Side-chain substitutions in an antibody Fv directed at an inhibitor I9 domain

The surface that the binder covers is a face of β-strands, bordered by a helix and several loops, on an inhibitor I9 domain-containing protein from Agaricomycetes. All structures and binding effects described here come from computation rather than laboratory measurement.

Target sequence: MSGKYIVVFKDHASQDQINDYVNQVTNNGGEVTQHYDTVLKGFAAEMPDHLLTSFQASDIIEYVEPDSIVTTQQ

Starting Fv: VH: EVQLVESGAEVKKPGASVKVSCKASGYTFTLHSMHWVRQAPGQRLEWMGWIRVLAGKTKYSQKFQDRVTITRDTSASTAYMELSSLRSEDTAIYYCARLKFVAIYDDESYIVLVLVYWGQGTLVTVSS VL: QSALTQPASVSGSPGQSITISCTGTSSDVGRYFAVSWFQQHPGKAPKLMLYDASNRPSGVSSRFSGSKSGNTASLTISGLQAEDEADYYCSSIGSSFRWVFGGGTKLTVL

Binder residues are marked HC (heavy chain) or LC (light chain), and unmarked residues belong to the target. Numbering runs sequentially along each chain rather than following an antibody scheme. The strands present I6, V8, Y36 and Y63 beside the acidic E62 and E65, the helix presents L52, T53, Q56 and A57, and the loops contribute D11, V39 and L40. Each variant is compared with the parent sequence, the best design up to that point.

(1) LC Y32E replaces a CDR-L1 tyrosine that hydrogen-bonds to D11 and rests against V39 and L40. Binding-wise, the variant is predicted to be essentially unchanged, and the parent sequence stays. The glutamate keeps no stable contact with the target, which suggests that the tyrosine's interactions at this edge contribute little.

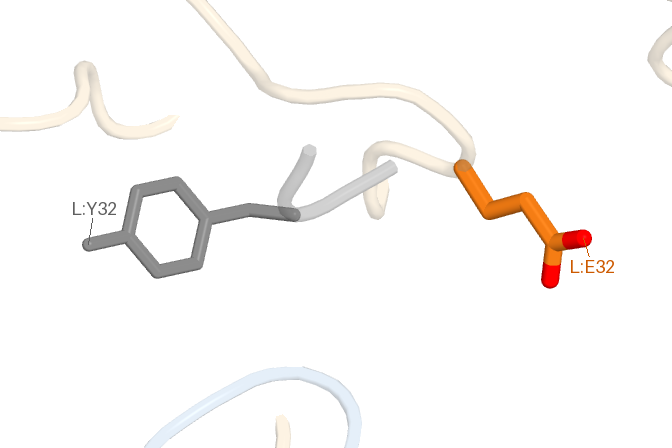
LC Y32E, with the old binder laid onto the new pose and no target residue near enough to draw; close-ups show old side chains in gray, new ones in orange and target residues in blue. Each close-up shows one of several predicted models, with close polar atoms joined by dashes; some don't hold up in repeat predictions, and the text doesn't count them.

(2) HC A103R lengthens a CDR-H3 residue that has no persistent contact with the target. The variant gains predicted affinity and becomes the parent sequence. The arginine forms a salt bridge with D67. The likely benefit is that a long, positive side chain reaches an acidic loop residue inaccessible to alanine.

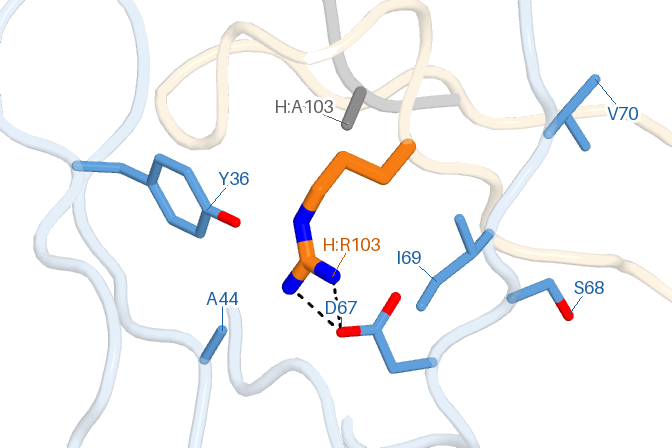
HC A103R beside Y36, D67, S68 and I69.

(3) HC I111L + LC F33Y alters a CDR-H3 isoleucine lying against I6, Y36 and L40, and a CDR-L1 phenylalanine that does not engage the target. The variant is modelled to bind the target about as well and is not retained. Leucine meets the same residues, and the tyrosine likewise stays out of the interface. The hydrophobic patch apparently accepts either branched isomer.

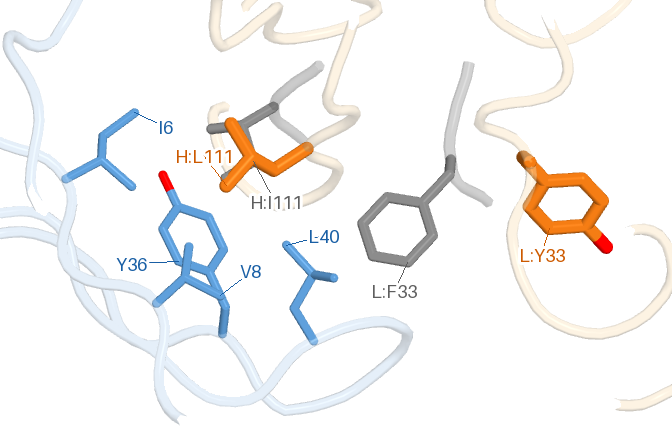
HC I111L + LC F33Y, with I6, V8, Y36 and L40.

(4) HC F101L + LC F33Q changes the same light-chain position together with a CDR-H3 phenylalanine that touches I6, V8 and Y63 and makes a backbone hydrogen bond to S68. The computed affinity exceeds that of the parent sequence, and both substitutions are carried forward. Leucine sits against I6, Y63 and E65, HC S33 gains contact with Y63, and the glutamine finds no target partner. A smaller hydrophobic side chain may let the loops settle around Y63, although an indirect effect of LC F33Q cannot be excluded.

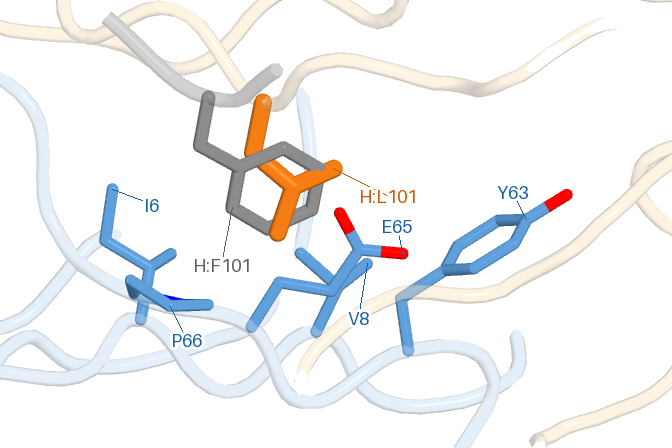
HC F101L among I6, V8, Y63, E65 and P66.

(5) HC Y105I removes a CDR-H3 ring that leans on I69. In binding terms the variant is expected to be unchanged, so the parent sequence stands. The isoleucine only grazes T71 and T72, implying that the aromatic contact near the target's C-terminus is dispensable.

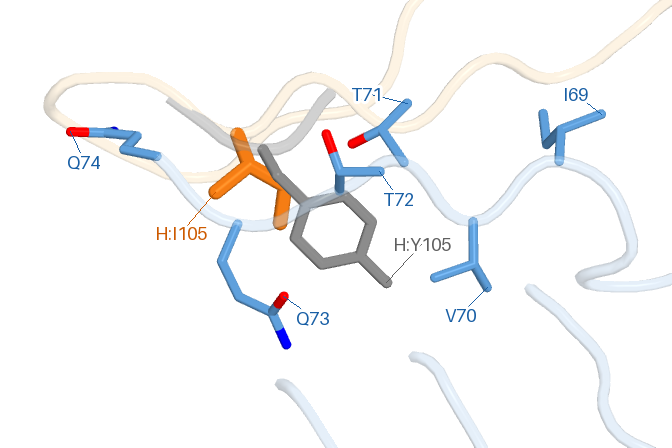
HC Y105I alongside the stretch from I69 to Q74.

(6) HC T30D + HC L101W replaces a CDR-H1 threonine whose backbone hydrogen-bonds to Q56, and the leucine against I6, Y63 and E65. The variant loses predicted affinity and is set aside. Aspartate preserves the backbone bond and tryptophan adds V8, but HC S33 and HC W50 both lose Y63, and HC W50 also leaves E62. The bulky indole may push its neighbours away, though the added negative charge could also contribute.

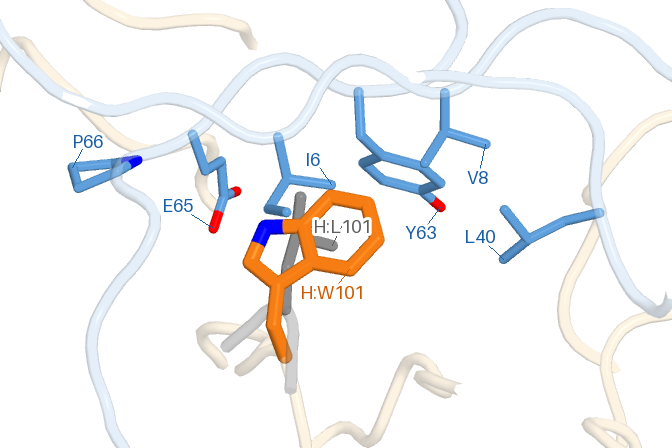
HC L101W with I6, V8, L40, Y63 and E65.

(7) HC L99R + HC E108S alters two CDR-H3 residues, a leucine touching Y63 and a glutamate hydrogen-bonded to T38. The variant is predicted to bind the target far worse and is dropped. Arginine hydrogen-bonds to Y63 and forms a salt bridge with E65, while serine merely brushes Q34 and Y36. However, HC H32 loses its hydrogen bond to E65, and HC S33 and HC H35 lose Y63. The substitutions are not separated, but a large charged group in this enclosed site plausibly disrupts more than its salt bridge repays.

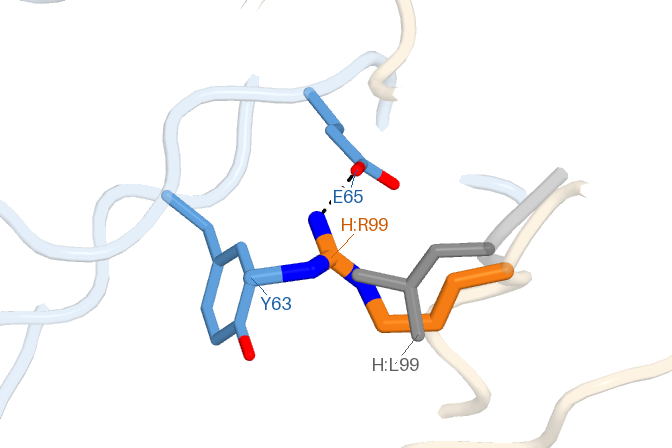
HC L99R next to Y63 and E65.

(8) HC E108Q + HC I111M neutralises the glutamate bonded to T38 and exchanges the isoleucine on I6, Y36 and L40. The modelled affinity trails that of the parent sequence, which is kept. Glutamine lies against Q34 instead, and methionine extends to V8, while HC S33 loses Y63 and HC W50 loses E62. The flexible methionine may fit less snugly than a branched residue, or the lost charge may matter.

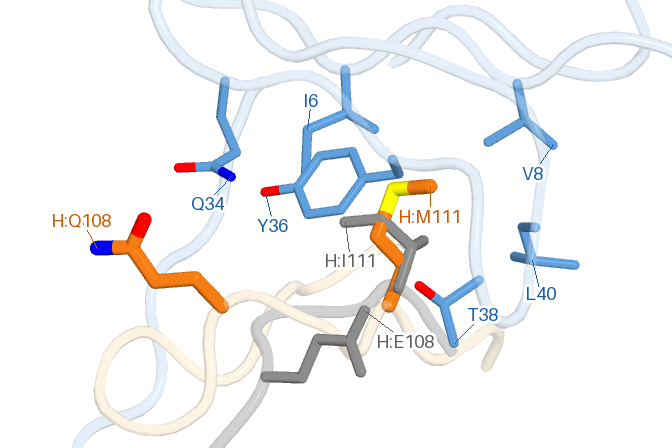
HC E108Q + HC I111M, with I6, V8, Q34, Y36, T38 and L40.

(9) HC I104V + HC Y105I trims a CDR-H3 isoleucine that skims T72 and the tyrosine on I69. Binding-wise, the variant is computed to be much the same, and neither substitution is adopted. Valine remains marginal, the new isoleucine touches I69, and HC R103 gains a backbone hydrogen bond with S68. This part of the loop seems tolerant of smaller hydrophobic residues.

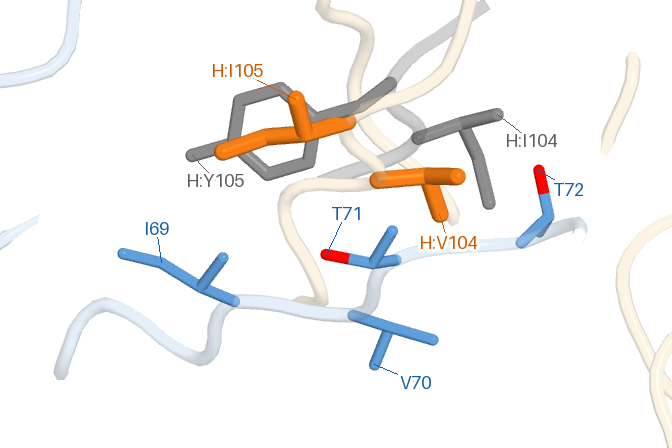
HC I104V + HC Y105I near I69, V70, T71 and T72.

(10) HC E108D shortens the side chain that hydrogen-bonds to T38 while conserving its charge. The variant keeps its predicted affinity, and the parent sequence remains. Aspartate makes no lasting target contact, so the T38 bond appears to be worth little. Loss of that bond alone is therefore unlikely to explain variants 7 and 8.

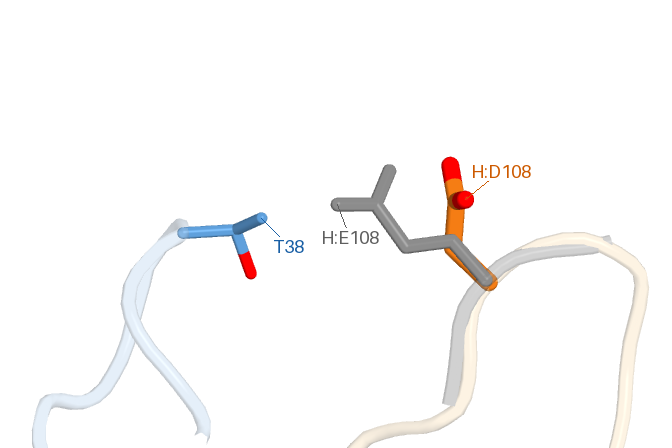
HC E108D with T38.

(11) HC R103A + HC L115P removes the arginine, which in the current parent bridges to D67 and also lies against and hydrogen-bonds to Y36, and replaces a non-contacting leucine at the base of CDR-H3. The variant is expected to bind the target far worse and is discarded. Alanine scarcely reaches Y36, and the proline makes no contact. Backbone bonds from HC T30 to Q56 and from HC S33 to E65 disappear, as does the contact of HC H35 with Y63. Variant 2 suggests that losing the arginine is costly, and proline may additionally distort the loop.

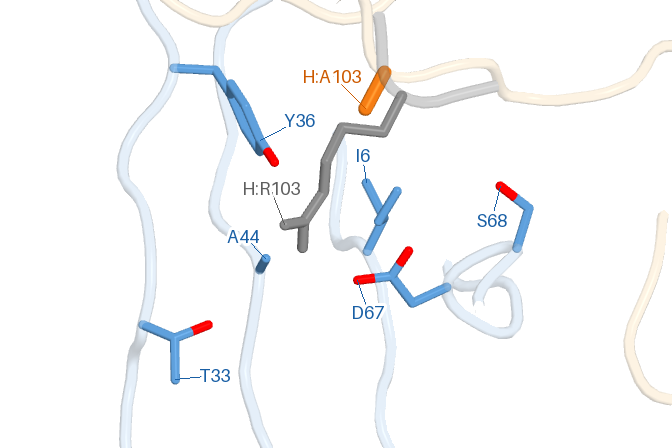
HC R103A with I6, Y36, D67 and S68.

(12) HC H35Y enlarges a CDR-H1 residue that rests on Y63. Its predicted affinity falls far below that of the parent sequence, which is retained. The tyrosine fails to hold any target contact, and HC S33 and HC W50 also lose Y63. The larger ring probably cannot be accommodated without disturbing the pocket around that target residue.

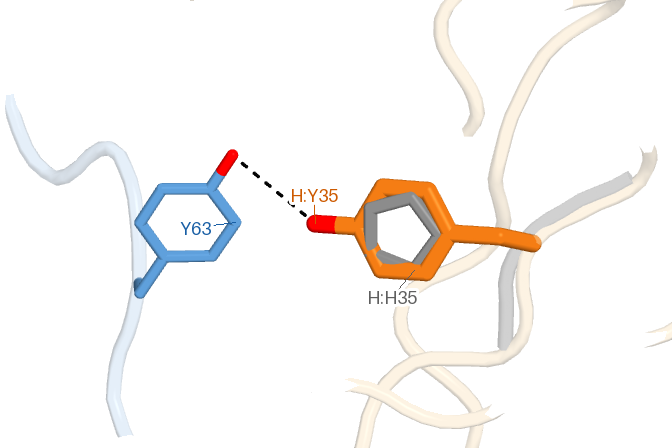
HC H35Y and Y63.

(13) HC L113W replaces a CDR-H3 leucine in contact with L40 and Y63. In the model, binding is impaired, and the substitution is not kept. Tryptophan retains both partners and adds V8, but HC H35 loses Y63. As in variant 6, extra bulk seems to widen one residue's reach at a neighbour's expense.

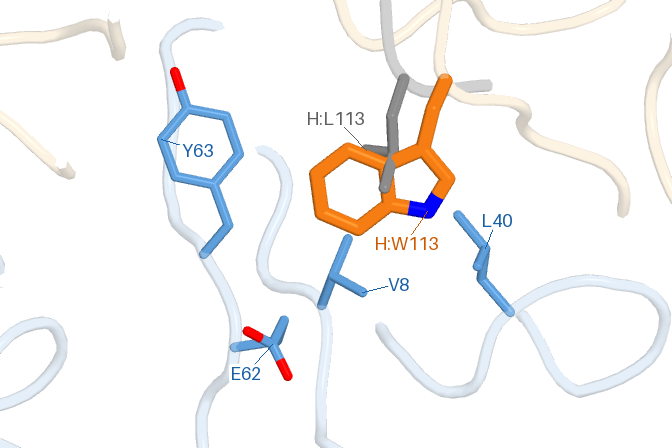
HC L113W among V8, L40, E62 and Y63.

(14) HC L101E introduces a charge where leucine meets I6, Y63 and E65. The variant loses computed affinity, leaving the parent sequence in place. Glutamate keeps only I6 and lies close to the like charge of D67, while HC S33 and HC H35 lose Y63. Repulsion and poorer hydrophobic contact are the likely causes.

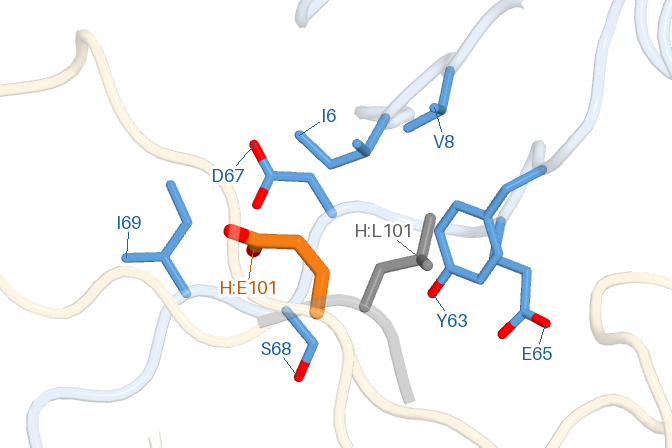
HC L101E with I6, Y63, E65 and D67.

(15) HC R52N + HC A55I alters CDR-H2, where the arginine touches Q56 and hydrogen-bonds to the backbone of F55, Q56, S58 and I61, and the alanine touches Q56 and A57 and bonds to Q56 through its backbone. The variant is predicted to bind the target better, and both substitutions are kept. Asparagine hydrogen-bonds to Q56, isoleucine covers T53, Q56 and A57, and HC K57 bonds to the backbone of Q56 and S58, although HC T30 loses its bond to Q56. A closer fit to the helix may outweigh the lost hydrogen bonds, but neither substitution can be credited alone.

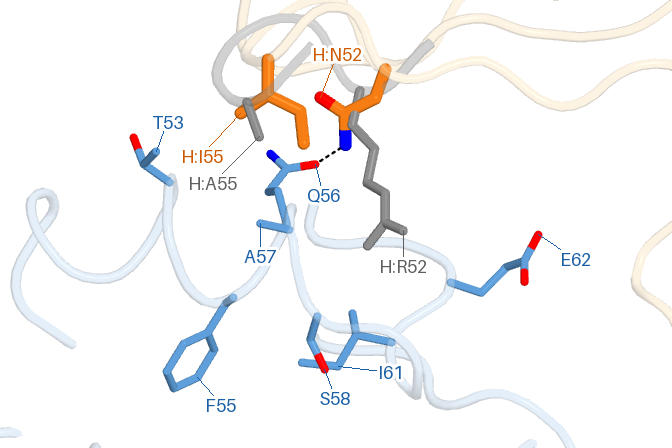
HC R52N + HC A55I with T53, F55, Q56, A57, S58 and I61.

Variant 15 is the best design overall, carrying HC R52N + HC A55I + HC F101L + HC A103R + LC F33Q. Its predicted binding is far better than that of the starting Fv, and its interface is modelled with confidence.

Final Fv: VH: EVQLVESGAEVKKPGASVKVSCKASGYTFTLHSMHWVRQAPGQRLEWMGWINVLIGKTKYSQKFQDRVTITRDTSASTAYMELSSLRSEDTAIYYCARLKLVRIYDDESYIVLVLVYWGQGTLVTVSS VL: QSALTQPASVSGSPGQSITISCTGTSSDVGRYQAVSWFQQHPGKAPKLMLYDASNRPSGVSSRFSGSKSGNTASLTISGLQAEDEADYYCSSIGSSFRWVFGGGTKLTVL

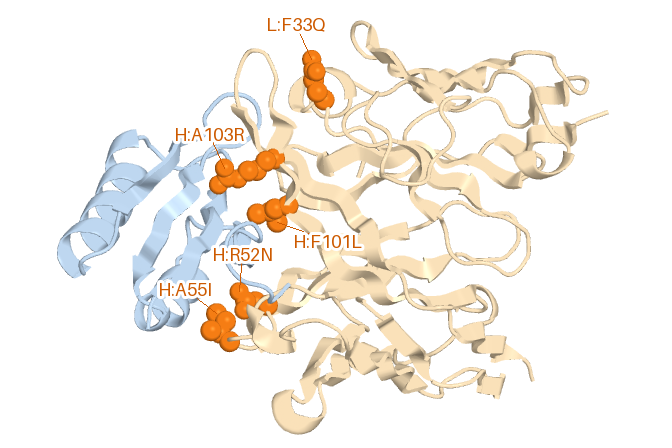
The final complex, with the target in pale blue, the binder in pale orange and side chains that differ from the start as orange spheres.

The predictions favor a close, uncrowded fit around Y63 and the neighbouring I6 and L40, with histidine at HC 35, leucine at HC 99, 101 and 113, and isoleucine or leucine at HC 111. On the acidic side, they favor arginine at HC 103 for D67 and intact hydrogen bonds from HC H32 and HC S33 to E65. The helix around Q56 suits a compact polar residue at HC 52 paired with a branched hydrophobic one at HC 55. LC 32 and HC 104, 105 and 108 appear more permissive. The features to avoid are larger rings or new charges around Y63, an acidic side chain near D67, and possibly proline at the base of CDR-H3. Every variant predicted to be weaker loses some contact with Y63 from HC S33, HC H35 or HC W50, even when the substituted residue gains partners of its own.